# Side-chain replacements in a minibinder against a *Listeria riparia* DUF1963 protein

The target was the DUF1963 domain-containing protein from *Listeria riparia*.

Target sequence: MPDLADFPTTGLLAFYVDYFDDLTGLDFDNQTKQNGFRVLYFETMDAVSYSEEEQDAFFETMNGEFYPVVRGVYRLRGEMTKQVILEESYDFERAYGGTFYDVTDKWTNEDSKKFDRLYELVSSSNQLGGTPFFTQIDPRIGKETAHHDTLLFQLDSGDEIMWGDMGVGNFFIHREDLKQRDFTNVMYNWDCY

Starting binder sequence: MAVEETMRFRPEVKYDANDPDDNPEILDLLRRQRAENGFLLAGFDLDSSEGYLVDDDDDDDDD

All structures and outcomes described here were predicted computationally, and none has been tested by experiment.

## V to E at position 3

Replacing V with E at binder position 3 left the variant level with the starting design, which served as the reference. In the binder's first strand, V3 had only grazed target Q83 and V84. The longer glutamate rested against V84, but binder M1 lost target L118 and binder N37 lost target Y16. The replacement was not kept.

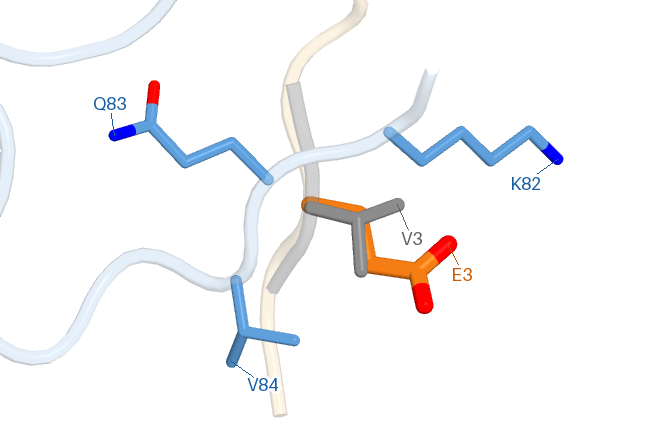
V to E at position 3, with the old side chain in gray, the new one in orange and target K82, Q83 and V84 in blue. In every panel, a dashed line is a polar contact in that particular model; the text goes by what most predictions agree on, which may be fewer bonds.

## R to E at position 34

The charge reversal R to E at position 34 was neither favored nor disfavored by the calculation. This helix residue traded a marginal contact with target F58 for packing against target Y16. Hydrogen bonds from binder R32 to target Y50 and from binder N37 to target R38 disappeared, perhaps offsetting the gain. The reference stood.

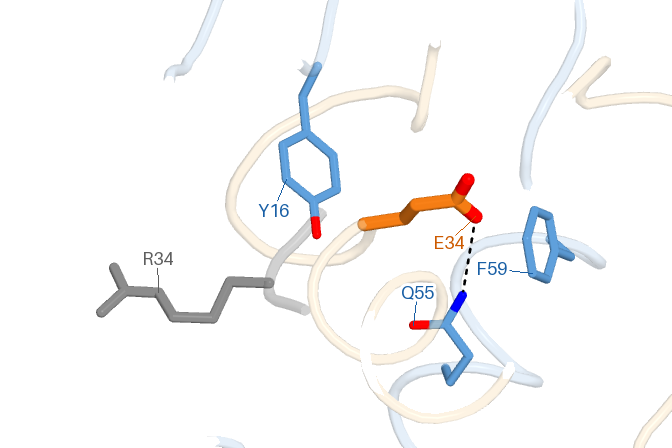
R to E at position 34 near target Y16, Q55 and F59, with the old binder superposed on the new pose.

## L to I at position 40

With L to I at position 40, in the second strand, the ranking hardly moved, and leucine stayed. Both isomers laid a hydrophobic surface against target Y16. The variant added a backbone hydrogen bond to target Y19, while binder L30 lost contact with target A14 and F42.

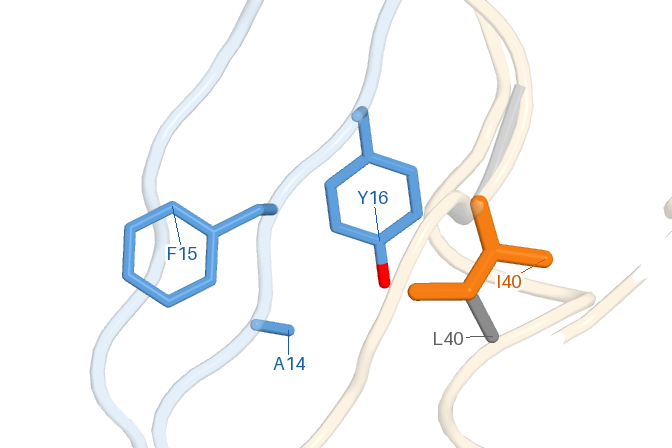
L to I at position 40 beside target A14, F15 and Y16.

## A to Y at position 2 and L to W at position 46

Together, A to Y at position 2 and L to W at position 46 were predicted to destabilize the complex, and both were dropped. Y2 retained its backbone hydrogen bonds but leaned on target A95 instead of I85 and Y96. W46 reached target T9, L13 and L128 and bonded to the backbone of P8, while losing leucine's backbone pairing with target M1. The added bulk may have strained these loop sites, though neither replacement was tested alone.

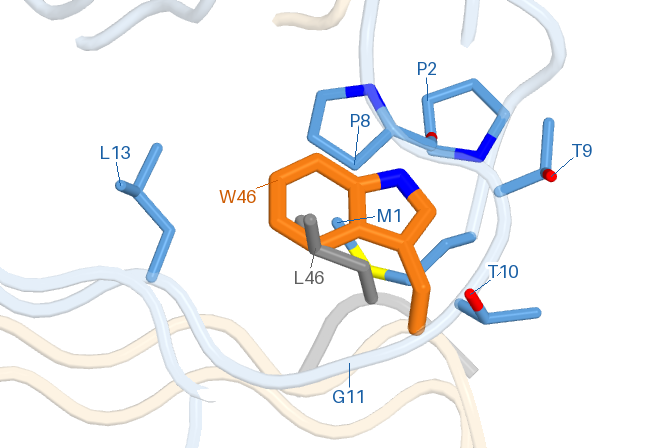
L to W at position 46 among target M1, P8, T9, T10, G11 and L13.

## T to A at position 6 and D to N at position 63

The variant combining T to A at position 6 with D to N at position 63 ranked alongside the reference and was set aside. Without a hydroxyl, A6 could not bond to the backbone of target L128 and G129, but it still paired with T81 and now touched Q127. Main-chain pairing may matter most at this strand position. Residue 63 had no lasting target contact in either form.

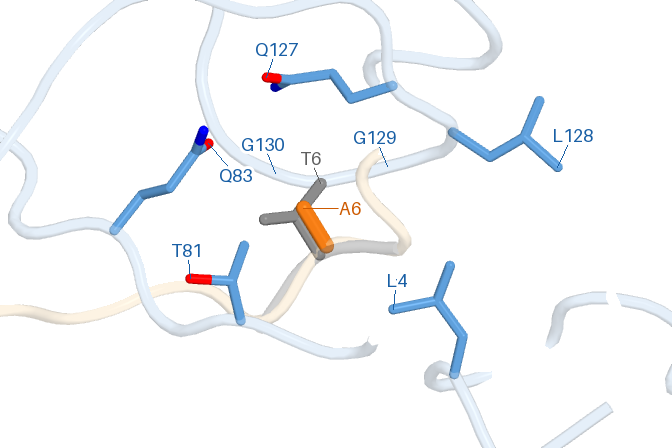
T to A at position 6 near target T81, Q127, L128 and G129.

## R to K at position 34 and A to Q at position 42

R to K at position 34 and A to Q at position 42 came out even with the reference, which was retained. K34 settled against target Y50. In the second strand, Q42 preserved alanine's contacts with target F15 and F153, reached L76 and formed a hydrogen bond to N126. The site apparently had room for a longer polar residue, although binder N37 lost its bond to target R38.

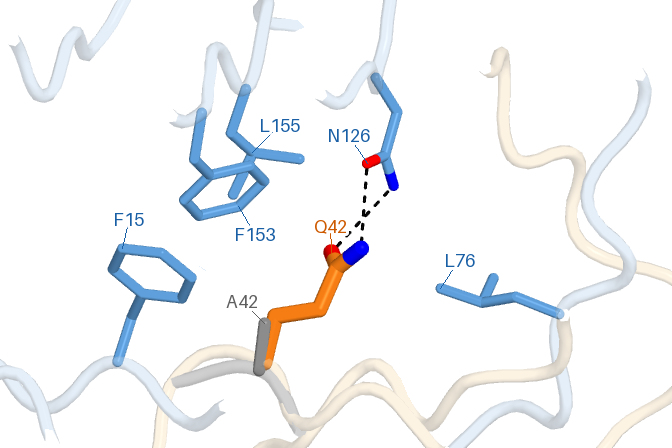
A to Q at position 42 among target F15, L76, N126 and F153.

## E to K at position 25

The calculation was indifferent to E to K at position 25, so glutamate remained. Either side chain only brushed target M45 from the helix, which may explain why its charge mattered little. Elsewhere, a salt bridge formed between binder D19 and target R75, and another broke between binder R32 and target E52.

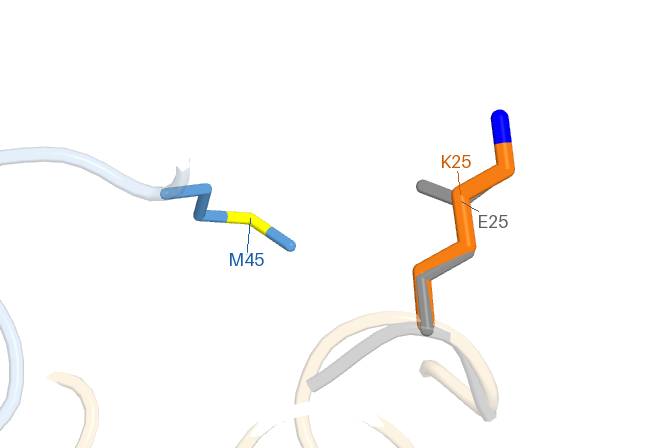
E to K at position 25 beside target M45.

## L to F at position 29

L to F at position 29 was predicted to stabilize the complex, and this variant became the reference. From the helix, leucine had contacted target M45 and A47. Phenylalanine held both and extended to the target's strand residues L12 and F42, so its broad ring probably covered this hydrophobic patch more completely. Nearby, binder Q33 and R34 gained hydrogen bonds to target S49 and Q55, respectively, while binder R32 lost its salt bridge to target E52.

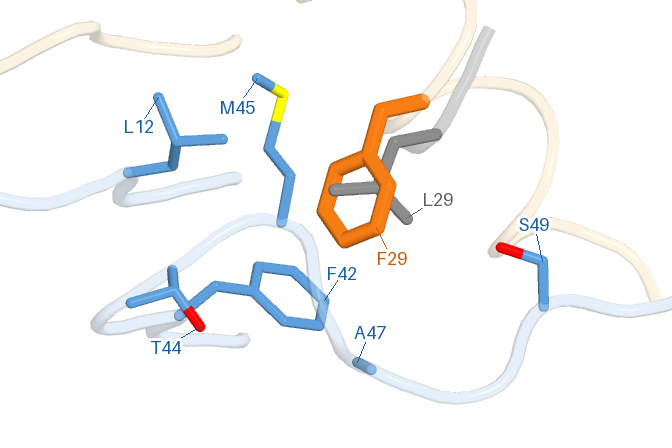
L to F at position 29 with target L12, F42, M45 and A47.

## D to E at position 55

D to E at position 55 ranked about the same as the new reference and was not adopted. The loop residue kept its charge, its contact with target R71 and its hydrogen bonds to G72. An extra methylene brought target F66 and V70 within reach, but neighboring binder V54 and D56 lost target V73 and Y19, respectively.

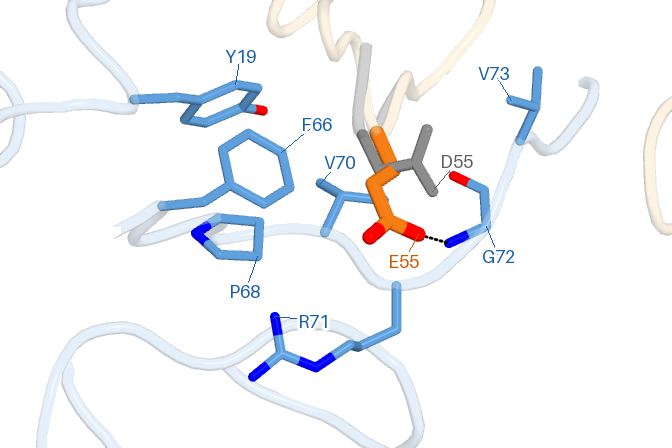
D to E at position 55 near target F66, V70, R71 and G72.

## E to I at position 5 and E to D at position 50

Pairing E to I at position 5 with E to D at position 50 made no appreciable difference to the prediction. The hydrophobic I5 added target L4 and K82 to the existing contact with M80. In the third strand, where E50 had scarcely met target L76, D50 formed a salt bridge with target R77. Losses elsewhere, including binder N37 against target R38, may have balanced these gains. Neither replacement was kept.

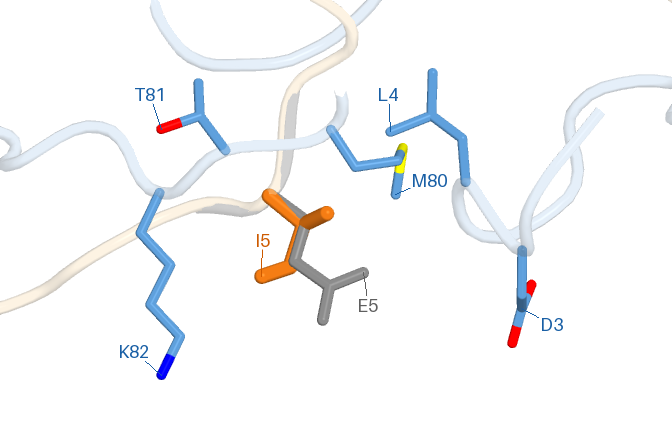
E to I at position 5 among target L4, M80 and K82.

## D to N at position 59

After D to N at position 59, the ranking was essentially unchanged, and the reference stayed. Neither residue held a steady contact with the target, so removing one charge from the acidic tail plausibly had little to act on. Binder A2 and E4 both lost packing against target I85, without evident cost.

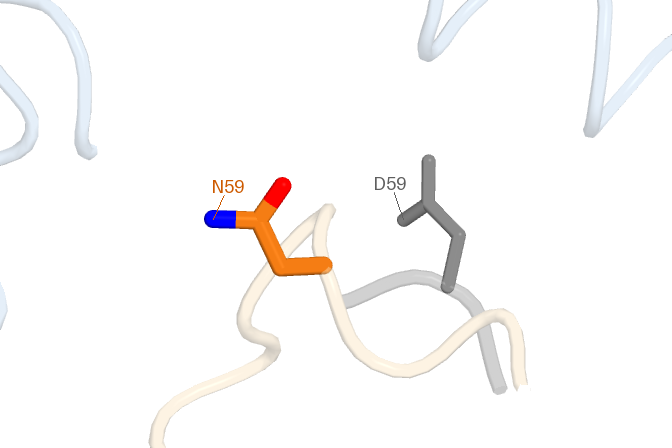
D to N at position 59, with the old binder superposed on the new pose and no target residue near enough to draw.

## A to P at position 2 and E to I at position 50

The variant carrying A to P at position 2 and E to I at position 50 came out ahead in the prediction and became the reference, with F29 retained. P2 kept the backbone pairing with target I85 and lay against A95 and Y96, although alanine's packing against I85 and hydrogen bond to Y96 were lost. I50 rested against target R75 and R77, where glutamate had made little contact.

Proline may have stiffened the loop leading into the first strand, and isoleucine suits both a strand and the aliphatic stems of arginines. Because they arrived together, neither could be credited alone.

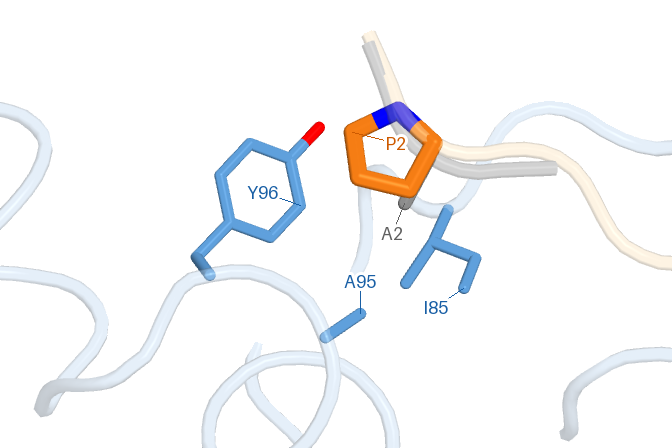
A to P at position 2 beside target I85, A95 and Y96.

## P to I at position 11 and K to P at position 14

Two loop replacements, P to I at position 11 and K to P at position 14, ranked level with the reference and were not carried forward. P11 had only skimmed the target, whereas I11 met target Y74, L76 and E160. P14 touched target Y74 as lysine had. Binder E12 shifted from target Y74 and L76 toward R75 and R77, suggesting that the loop mostly redistributed its contacts.

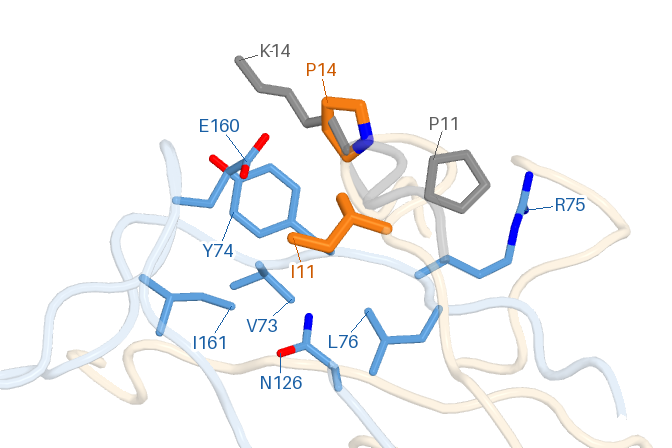
P to I at position 11 and K to P at position 14 near target Y74, R75, L76 and E160.

## V to E at position 3 and G to A at position 51

V to E at position 3, now joined by G to A at position 51, came out neither ahead nor behind, leaving the reference in place. E3 stayed against target V84 and exchanged Q83 for K82. A51 preserved the third strand's backbone pairing with target L76, but its methyl group found no new partner.

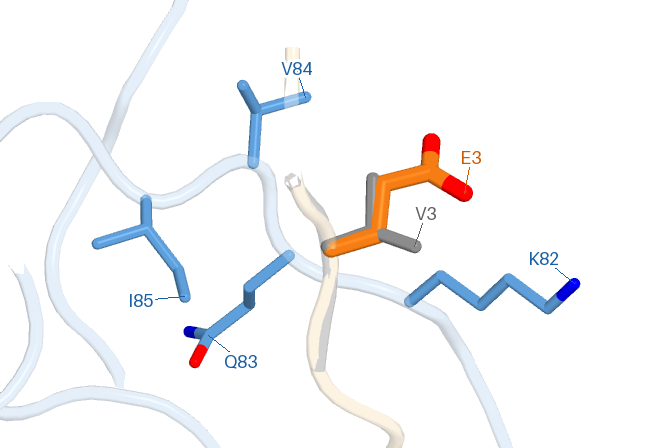
V to E at position 3 alongside target K82, Q83, V84 and I85.

## P to I at position 11 and L to A at position 53

Predicted stability changed little with P to I at position 11 and L to A at position 53, and neither was retained. A53 kept target V70, L76 and the backbone pairing with Y74, but no longer reached L155 or I161. I11 contacted target Y74, L76, E160 and I161, so it may have supplied some of the missing hydrophobic cover.

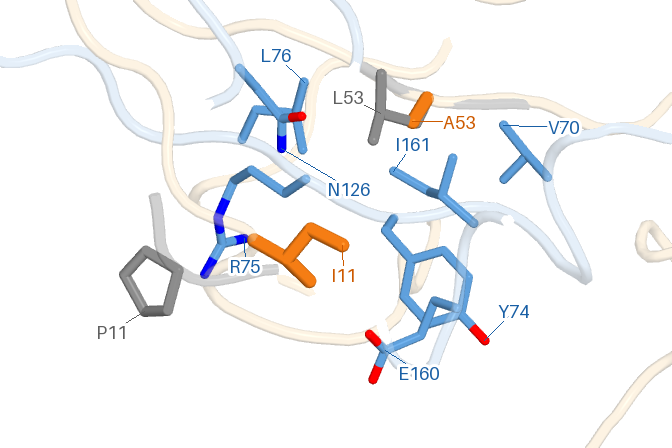
L to A at position 53 and P to I at position 11 among target V70, Y74, L76, E160 and I161.

## E to V at position 4 and D to F at position 57

The calculation showed no preference for E to V at position 4 combined with D to F at position 57, and the reference held. V4 reproduced glutamate's contacts with target Q83, I85, G130 and T131, implying that charge was dispensable there. F57 lay against target F20 and F66, where aspartate had only grazed F66. The contacts did not explain why this aromatic packing brought no advantage.

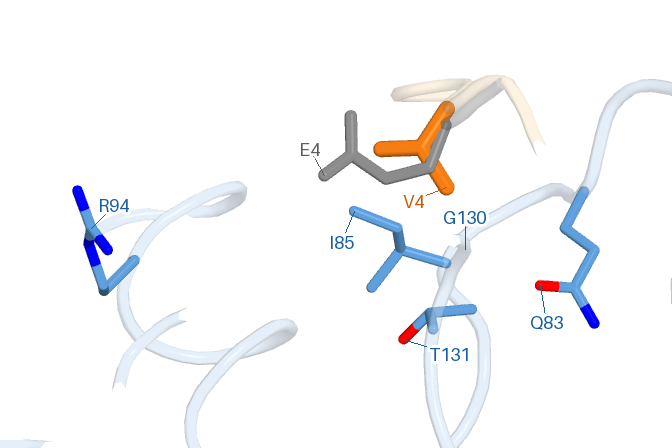
E to V at position 4 near target Q83, I85, G130 and T131.

## F to H at position 39

F to H at position 39 ranked on a par with the reference, and phenylalanine stayed. Histidine maintained the second strand's backbone pairing with target V17 and the contacts with Y19, F20, F59 and F66, losing only M62. A smaller, more polar ring seemed adequate for this aromatic cluster.

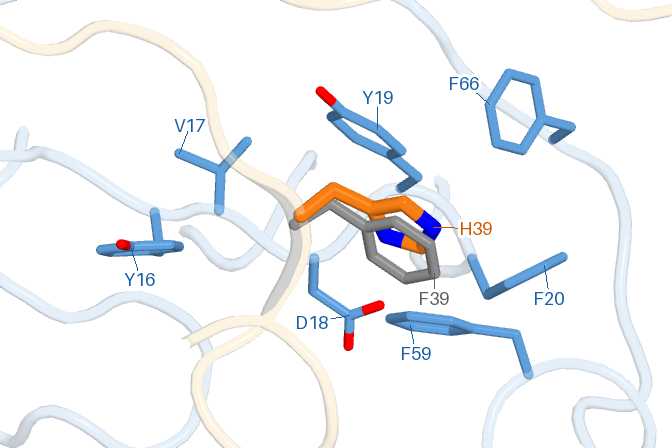
F to H at position 39 among target V17, Y19, F20, F59 and F66.

## The final design and what the target favors

The best design carried A to P at position 2, L to F at position 29 and E to I at position 50. It ranked far higher than the start, and its interface was predicted with confidence.

Final binder sequence: MPVEETMRFRPEVKYDANDPDDNPEILDFLRRQRAENGFLLAGFDLDSSIGYLVDDDDDDDDD

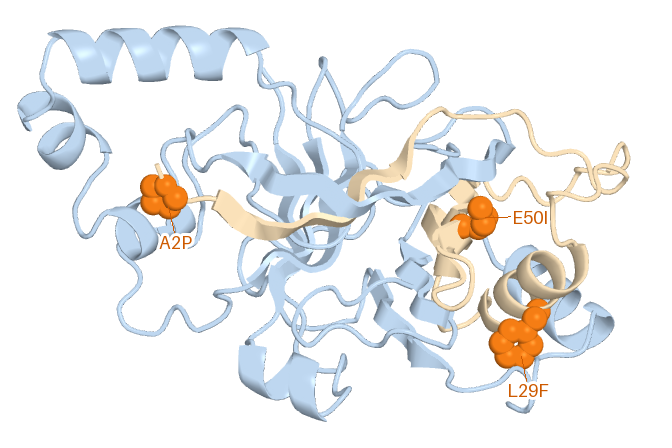
The final complex, with the target in pale blue, the binder in pale orange and the side chains that differ from the start as orange spheres.

The modelled interface rested on three binder strands hydrogen-bonded to the target's backbone, roughly at positions 4 to 10, 39 to 44 and 49 to 53. Binder M7, F9, L41 and F44 supplied extensive hydrophobic contacts, and binder D19 and D22 formed salt bridges with target R75, although none of these was varied.

On that framework, the predictions favored an aromatic ring at position 29, spanning target L12, F42, M45 and A47. They also favored, as a pair, proline at position 2 against target A95 and Y96 and isoleucine at position 50 against target R75 and R77. Position 39 accepted either ring tried, and charge changes at positions 3, 25, 34 and 59 offered nothing.

The combination to avoid was large aromatics at both loop positions 2 and 46. Elsewhere, added contacts often coincided with losses and left the ranking unchanged. The clearest preference of the predictions was for fuller hydrophobic coverage of a patch that the binder already reached.